# Side-chain changes in a minibinder against SREBP regulating gene protein

The target is SREBP regulating gene protein from Poaceae.

Target sequence: MGRCRHSSASVVHENAYLSDFHHCFLVQQNSSGSTESNFGSRLDGINVILGRQGESCSSACRAKGQSCVPSRLAELNKCQILQKYMRCKNGCFPSLGPDQPAEVVDEAPKNLNPGACLYMQMDDRLTCDGSHRHTRRLCPCA

Starting binder: PPPDERFQAMLEERIDRIGDELKRILIREGFSEYDRKVIVIRTVGALYSIASLIMAIVRRILRRRRGEPA

This is the structural model for those sequences.
Amino acid sequence: MGRCRHSSASVVHENAYLSDFHHCFLVQQNSSGSTESNFGSRLDGINVILGRQGESCSSACRAKGQSCVPSRLAELNKCQILQKYMRCKNGCFPSLGPDQPAEVVDEAPKNLNPGACLYMQMDDRLTCDGSHRHTRRLCPCA
Amino acid sequence: PPPDERFQAMLEERIDRIGDELKRILIREGFSEYDRKVIVIRTVGALYSIASLIMAIVRRILRRRRGEPA
């Protein structure tokens, strides 16, 4: 009885990621100690803030007397986390901007999909120093 | 309006036209709505970042010609 996978949005491609293919174990789900409940502990000690439009996370954290913690950007760089801290009213999409994770402001041009949240598709390109004049960033400060 | 603001508005108008045309091409070629949004957001976002860099350079040059501090 192999287990396998799932589909729902995920499987569509299988390999899309995460949501799509690691289902094979999903069925499971351990009832306790399970996964999603641990997001807060990976951010212990981190002050998560929203930067101003056009502002980098380095600048936003400095304005609070703190510093941006680059190693925690990956923990914020997920649609589930963006949807928790920002409105994301027009969806959440992968992108490649150095200003990500971020939300496109409501006043942005329509072709930037105002209200969308964007996460960096390649985690190794996450940086505290990027900005975009039509986004506001979600920032990990300490 | 000041000339640098008019120039920025012109750059952004042209970027918007590119975004609109890209969207029309992607619709004609049968891309899904999700894929069209990803492609357009990524392309137009990069163009706006380039425009911001251009405007930073333009404004610095104009400031130096007026003798203003950087």

All structures here are modeled, and the effects on binding are estimates that no experiment has tested.

1. V40Y, made on the starting binder as the template, is predicted to diminish binding sharply. Val40, on the binder's second helix, rests against target Asn111. With tyrosine the binder cannot be placed reliably, which suggests too little room for a ring.

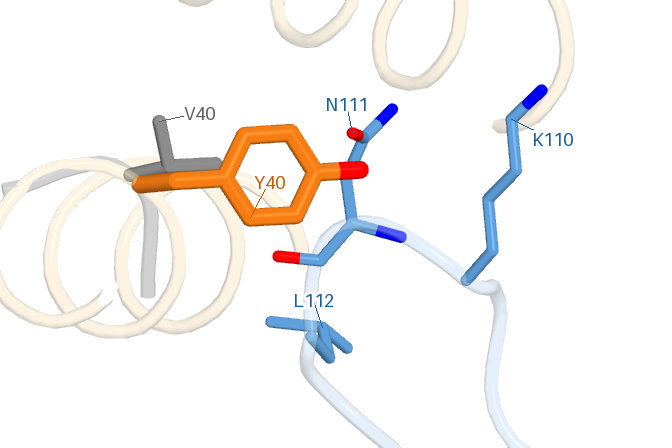
V40Y overlaid on the template's pose, with the old side chain gray, the new one orange, and target Lys110, Asn111 and Leu112 blue. Dashes in these pictures mark polar contacts in a single prediction; the text follows the consensus of the predictions, so the two can differ.

2. With D20N+R42H, predicted affinity falls. Binder Asp20, on the first helix, hydrogen-bonds to target Asn111, while Arg42, on the second, touches target Leu96 and hydrogen-bonds to Gln121. The variant's placement is uncertain, and the two effects cannot be separated.

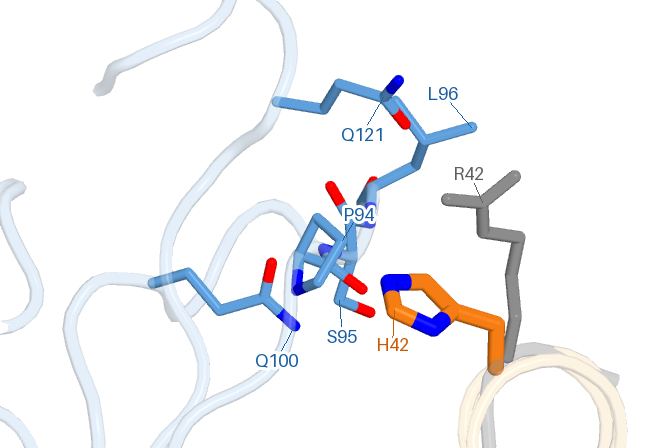
R42H overlaid on the template's pose, near target Pro94, Ser95, Leu96 and Gln121.

3. V40H is computed to be strongly unfavorable. Valine's contact with target Asn111 gives way to a poorly defined complex. Histidine is smaller than tyrosine but fares similarly, so this position probably needs a compact side chain.

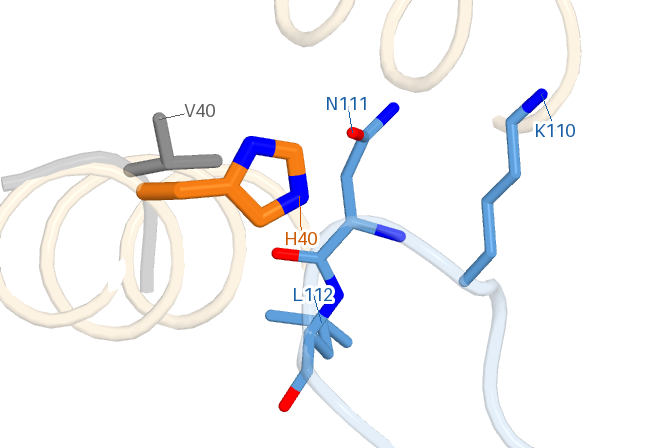
V40H superposed on the template, beside target Lys110, Asn111 and Leu112.

4. Predicted affinity falls steeply with D16H+I41L. Binder Asp16 makes a backbone hydrogen bond with target Asn111, and binder Ile41 nestles among target Phe93, Asn113 and Leu118. No dependable complex emerges; the lost charge, the shifted branch point or both could be responsible.

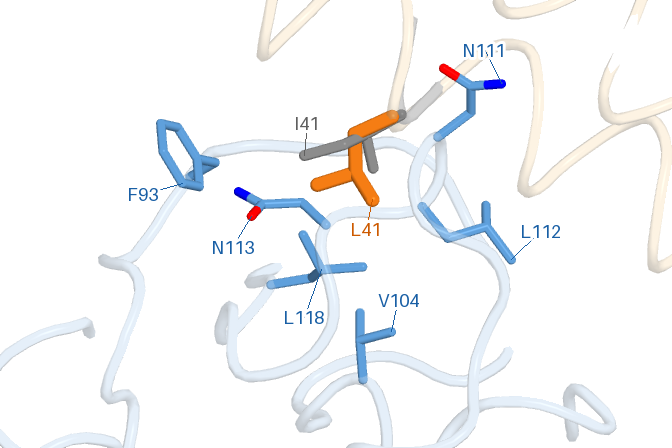
I41L superposed on the template, among target Phe93, Leu112, Asn113 and Leu118.

5. Y34L is predicted to diminish binding. Tyr34, on the binder's second helix, lies against target Phe93. Leucine is hydrophobic but shorter and may cover that ring less well, though the model is too uncertain to show this.

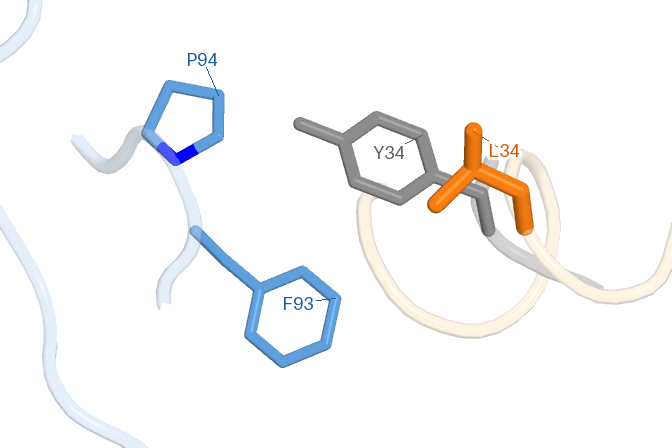
Y34L beside target Phe93 and Pro94.

6. Q8D is computed to be unfavorable. Gln8, on the binder's first helix, only grazes target Arg133, and the variant has no reliable placement. An acid near arginine might seem attractive, and the contacts do not explain the loss.

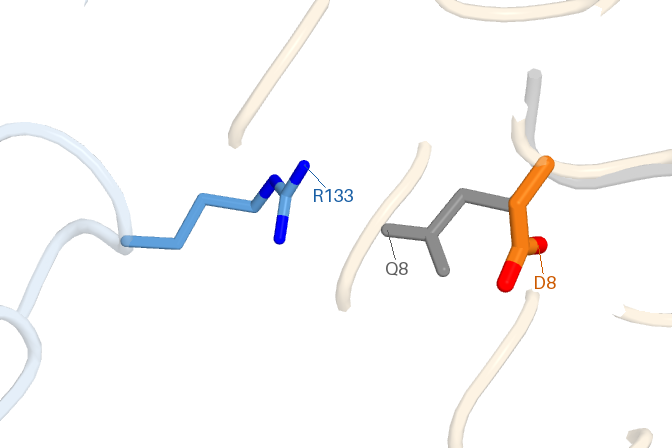
Q8D overlaid on the template's pose, near target Arg133.

7. For Y34W, predicted affinity falls a long way. Tryptophan replaces the tyrosine against target Phe93, and the binding geometry becomes unclear. Aromatic character alone is apparently insufficient, and the wider, rigid ring may be hard to accommodate.

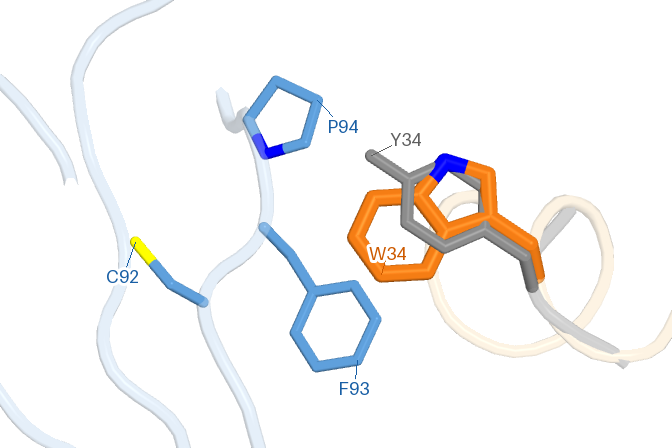
Y34W superposed on the template, beside target Cys92, Phe93 and Pro94.

8. I41Y is predicted to diminish binding greatly. Isoleucine fits against target Phe93, Asn113 and Leu118, whereas the tyrosine variant finds no convincing seat. A long ring with a polar tip probably overfills this largely nonpolar site.

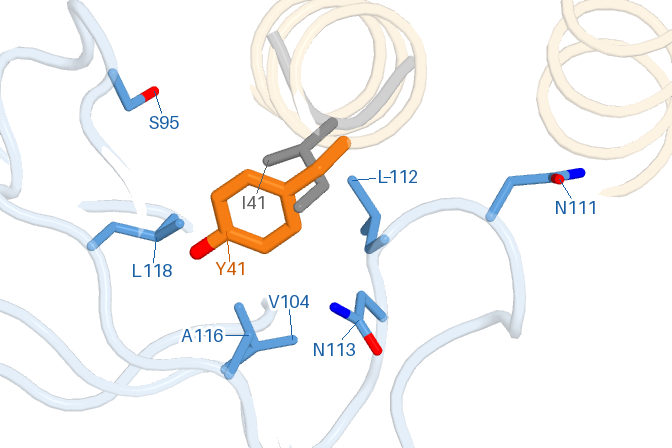
I41Y overlaid on the template's pose, among target Val104, Leu112, Asn113 and Leu118.

9. The pair I41G+Y48W is computed to be highly unfavorable. Glycine removes the side chain that meets target Phe93 and Leu118, and tends to destabilize helices. Tryptophan enlarges the ring that lies against target Pro109, Leu112 and His134. Either change could account for the ill-defined complex.

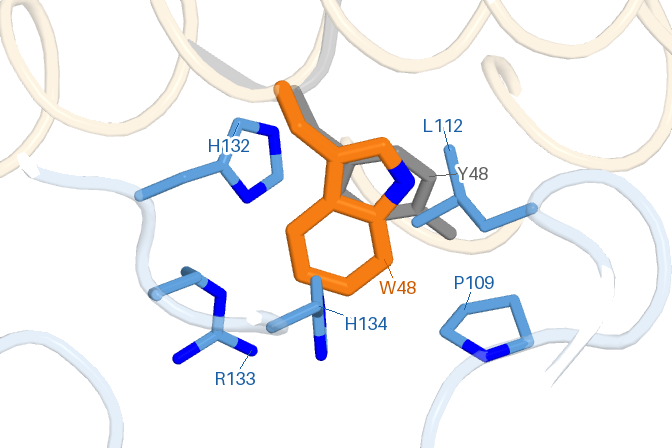
Y48W superposed on the template, near target Pro109, Leu112 and His134.

10. With Y48R, predicted affinity falls sharply. Tyr48, on the binder's second helix, offers a flat surface to target Pro109, Leu112 and His134. Arginine's contacts cannot be assigned, but a flexible, charged chain is plausibly a poor substitute beside proline and leucine.

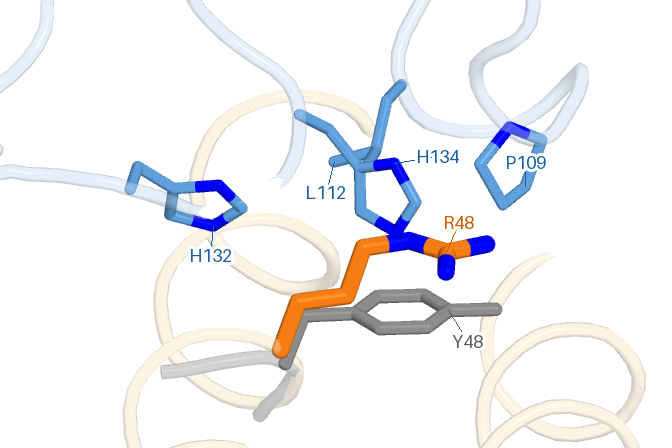
Y48R overlaid on the template's pose, near target Pro109, Leu112 and His134.

11. K37R+R42F is predicted to diminish binding severely. Binder Lys37 leans on target Phe93, and arginine keeps its charge but adds bulk. Phenylalanine cannot reproduce the hydrogen bond from binder Arg42 to target Gln121. The new arrangement is unresolved, and neither change can be singled out.

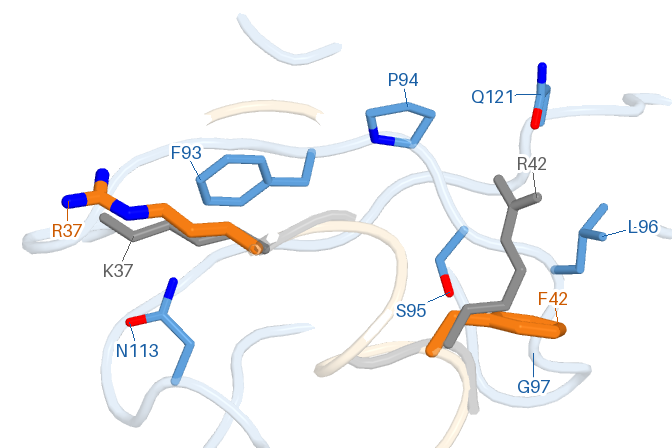
K37R+R42F superposed on the template, with target Phe93, Leu96 and Gln121.

12. I41A+R42K is computed to be very unfavorable. Alanine strips away much of the surface that meets target Phe93 and Leu118, while lysine may not reach target Gln121 as arginine does. Both explanations are tentative, since the changes come together and yield no trustworthy geometry.

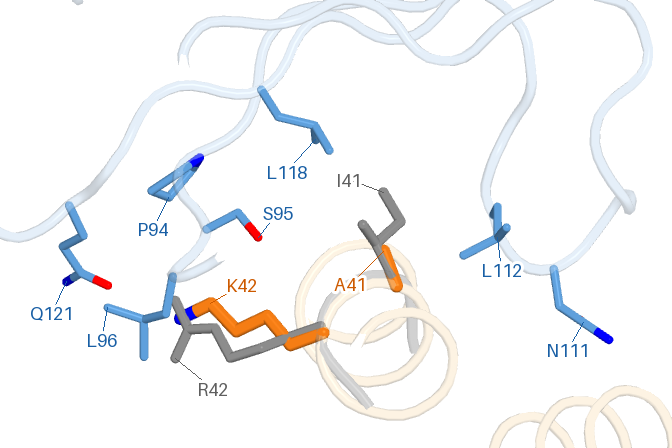
I41A+R42K overlaid on the template's pose, with target Leu96, Leu112, Leu118 and Gln121.

13. Predicted affinity falls steeply with D16S. Binder Asp16 has a backbone hydrogen bond with target Asn111, which serine could in principle keep, yet the variant cannot be positioned with confidence. That contact does not explain the loss; the acidic side chain may matter in itself.

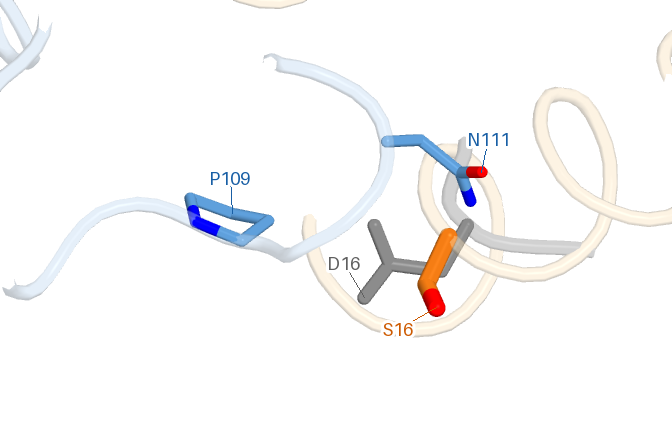
D16S superposed on the template, near target Pro109 and Asn111.

14. R42N is predicted to boost binding greatly. Binder Arg42 touches target Leu96 and reaches out to Gln121. Asparagine gives up that reach and hydrogen-bonds to the target backbone at Pro94 and Leu96, while also touching and hydrogen-bonding to Ser95. Its short amide, both donor and acceptor, seems well matched to the end of this target strand. This variant becomes the template.

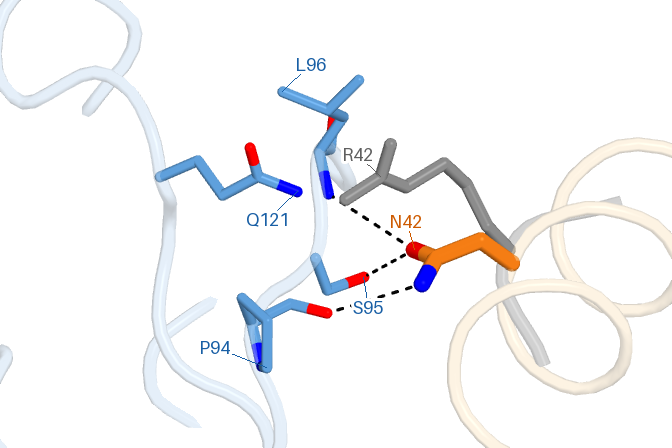
R42N with target Pro94, Ser95, Leu96 and Gln121.

15. With D16E+Y34R, predicted affinity rises. Binder Glu16 keeps the backbone hydrogen bond with target Asn111 and, being longer than aspartate, adds further hydrogen bonding and close contact with that residue. Binder Arg34 lies against target Phe93 as tyrosine does, and also hydrogen-bonds to the backbone of target Cys92. Both look useful, but this step cannot apportion the gain. The pair is carried into the template.

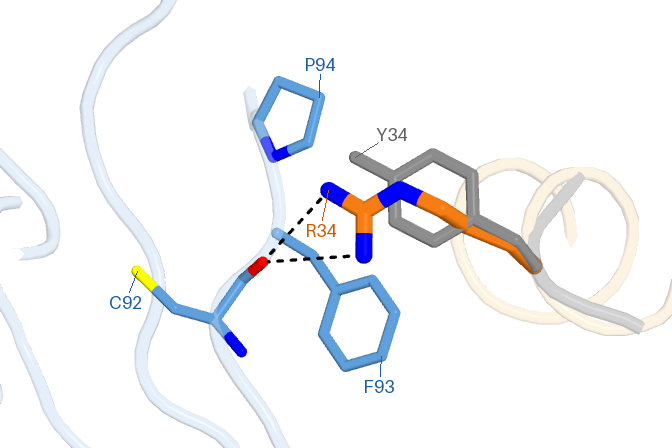
Y34R with target Cys92, Phe93 and Pro94.

16. E12D is computed to be favorable. On the binder's first helix, both Glu12 and its replacement form a salt bridge with target Arg133, but binder Gln8 now settles against that arginine too. The shorter acid may hold the arginine nearer the helix. The template takes on this change.

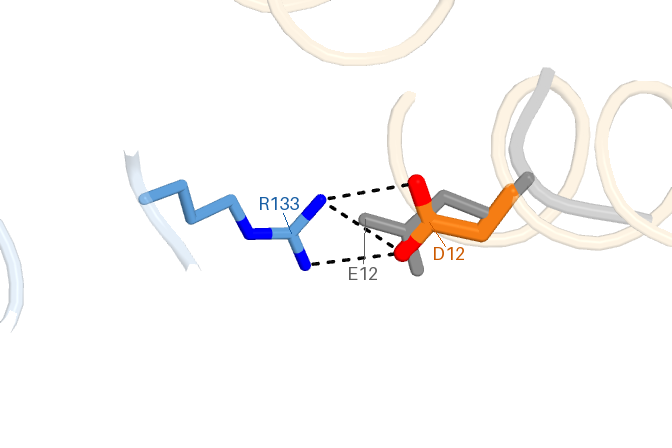
E12D beside target Arg133.

17. E16T is predicted to diminish binding sharply. Binder Glu16 touches target Pro109 and Asn111 and hydrogen-bonds to the latter, whereas threonine retains only the backbone hydrogen bond. Together with the serine result, this suggests that a short hydroxyl side chain cannot stand in for an acid here. The template keeps Glu16.

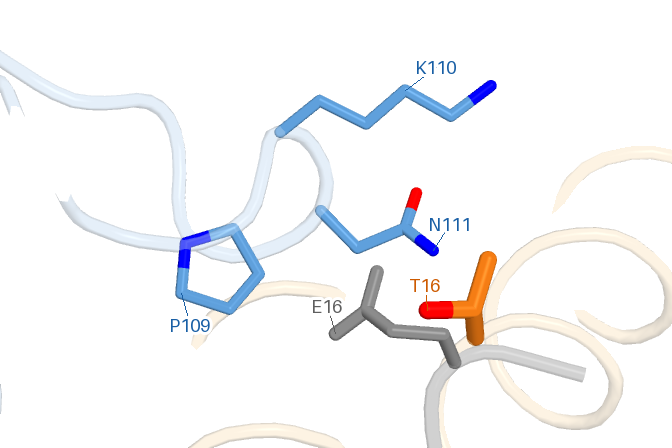
E16T with target Pro109, Lys110 and Asn111.

The best design is the template from step 16, which carries E12D+D16E+Y34R+R42N. Its modeled interface is well defined, and its predicted affinity is far above that of the starting binder.

Final binder: PPPDERFQAMLDERIERIGDELKRILIREGFSERDRKVIVINTVGALYSIASLIMAIVRRILRRRRGEPA

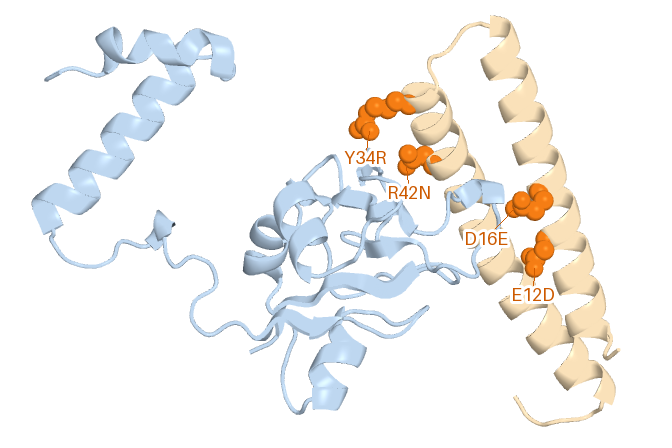
The final complex, with the target pale blue, the binder pale orange and the side chains of E12D+D16E+Y34R+R42N as orange spheres.

Against this target, the predictions favor a second helix with closely fitted nonpolar side chains. Binder Ile41 sits among target Phe93, Leu112, Asn113 and Leu118, and binder Tyr48 covers target Pro109, Leu112 and His134. Binder Val40 needs to stay compact against target Asn111. Binder Val38 and Val44 extend this surface, and Gly45 makes a backbone hydrogen bond with target His132, although no step varies those positions.

Around that core, the predictions favor polar groups of suitable reach. The clearest case is asparagine at binder position 42, which bonds to the target from Pro94 to Leu96. Aspartate is preferred to glutamate at position 12, opposite target Arg133. Binder Glu16 and Arg34, favored as a pair, engage target Asn111 and the Cys92 backbone respectively, and binder Asp20 and Lys23 also hydrogen-bond to Asn111. On the binder, the models argue against rings at 40, tyrosine at 41, arginine at 48, leucine or tryptophan at 34, serine or threonine at 16, and aspartate at 8.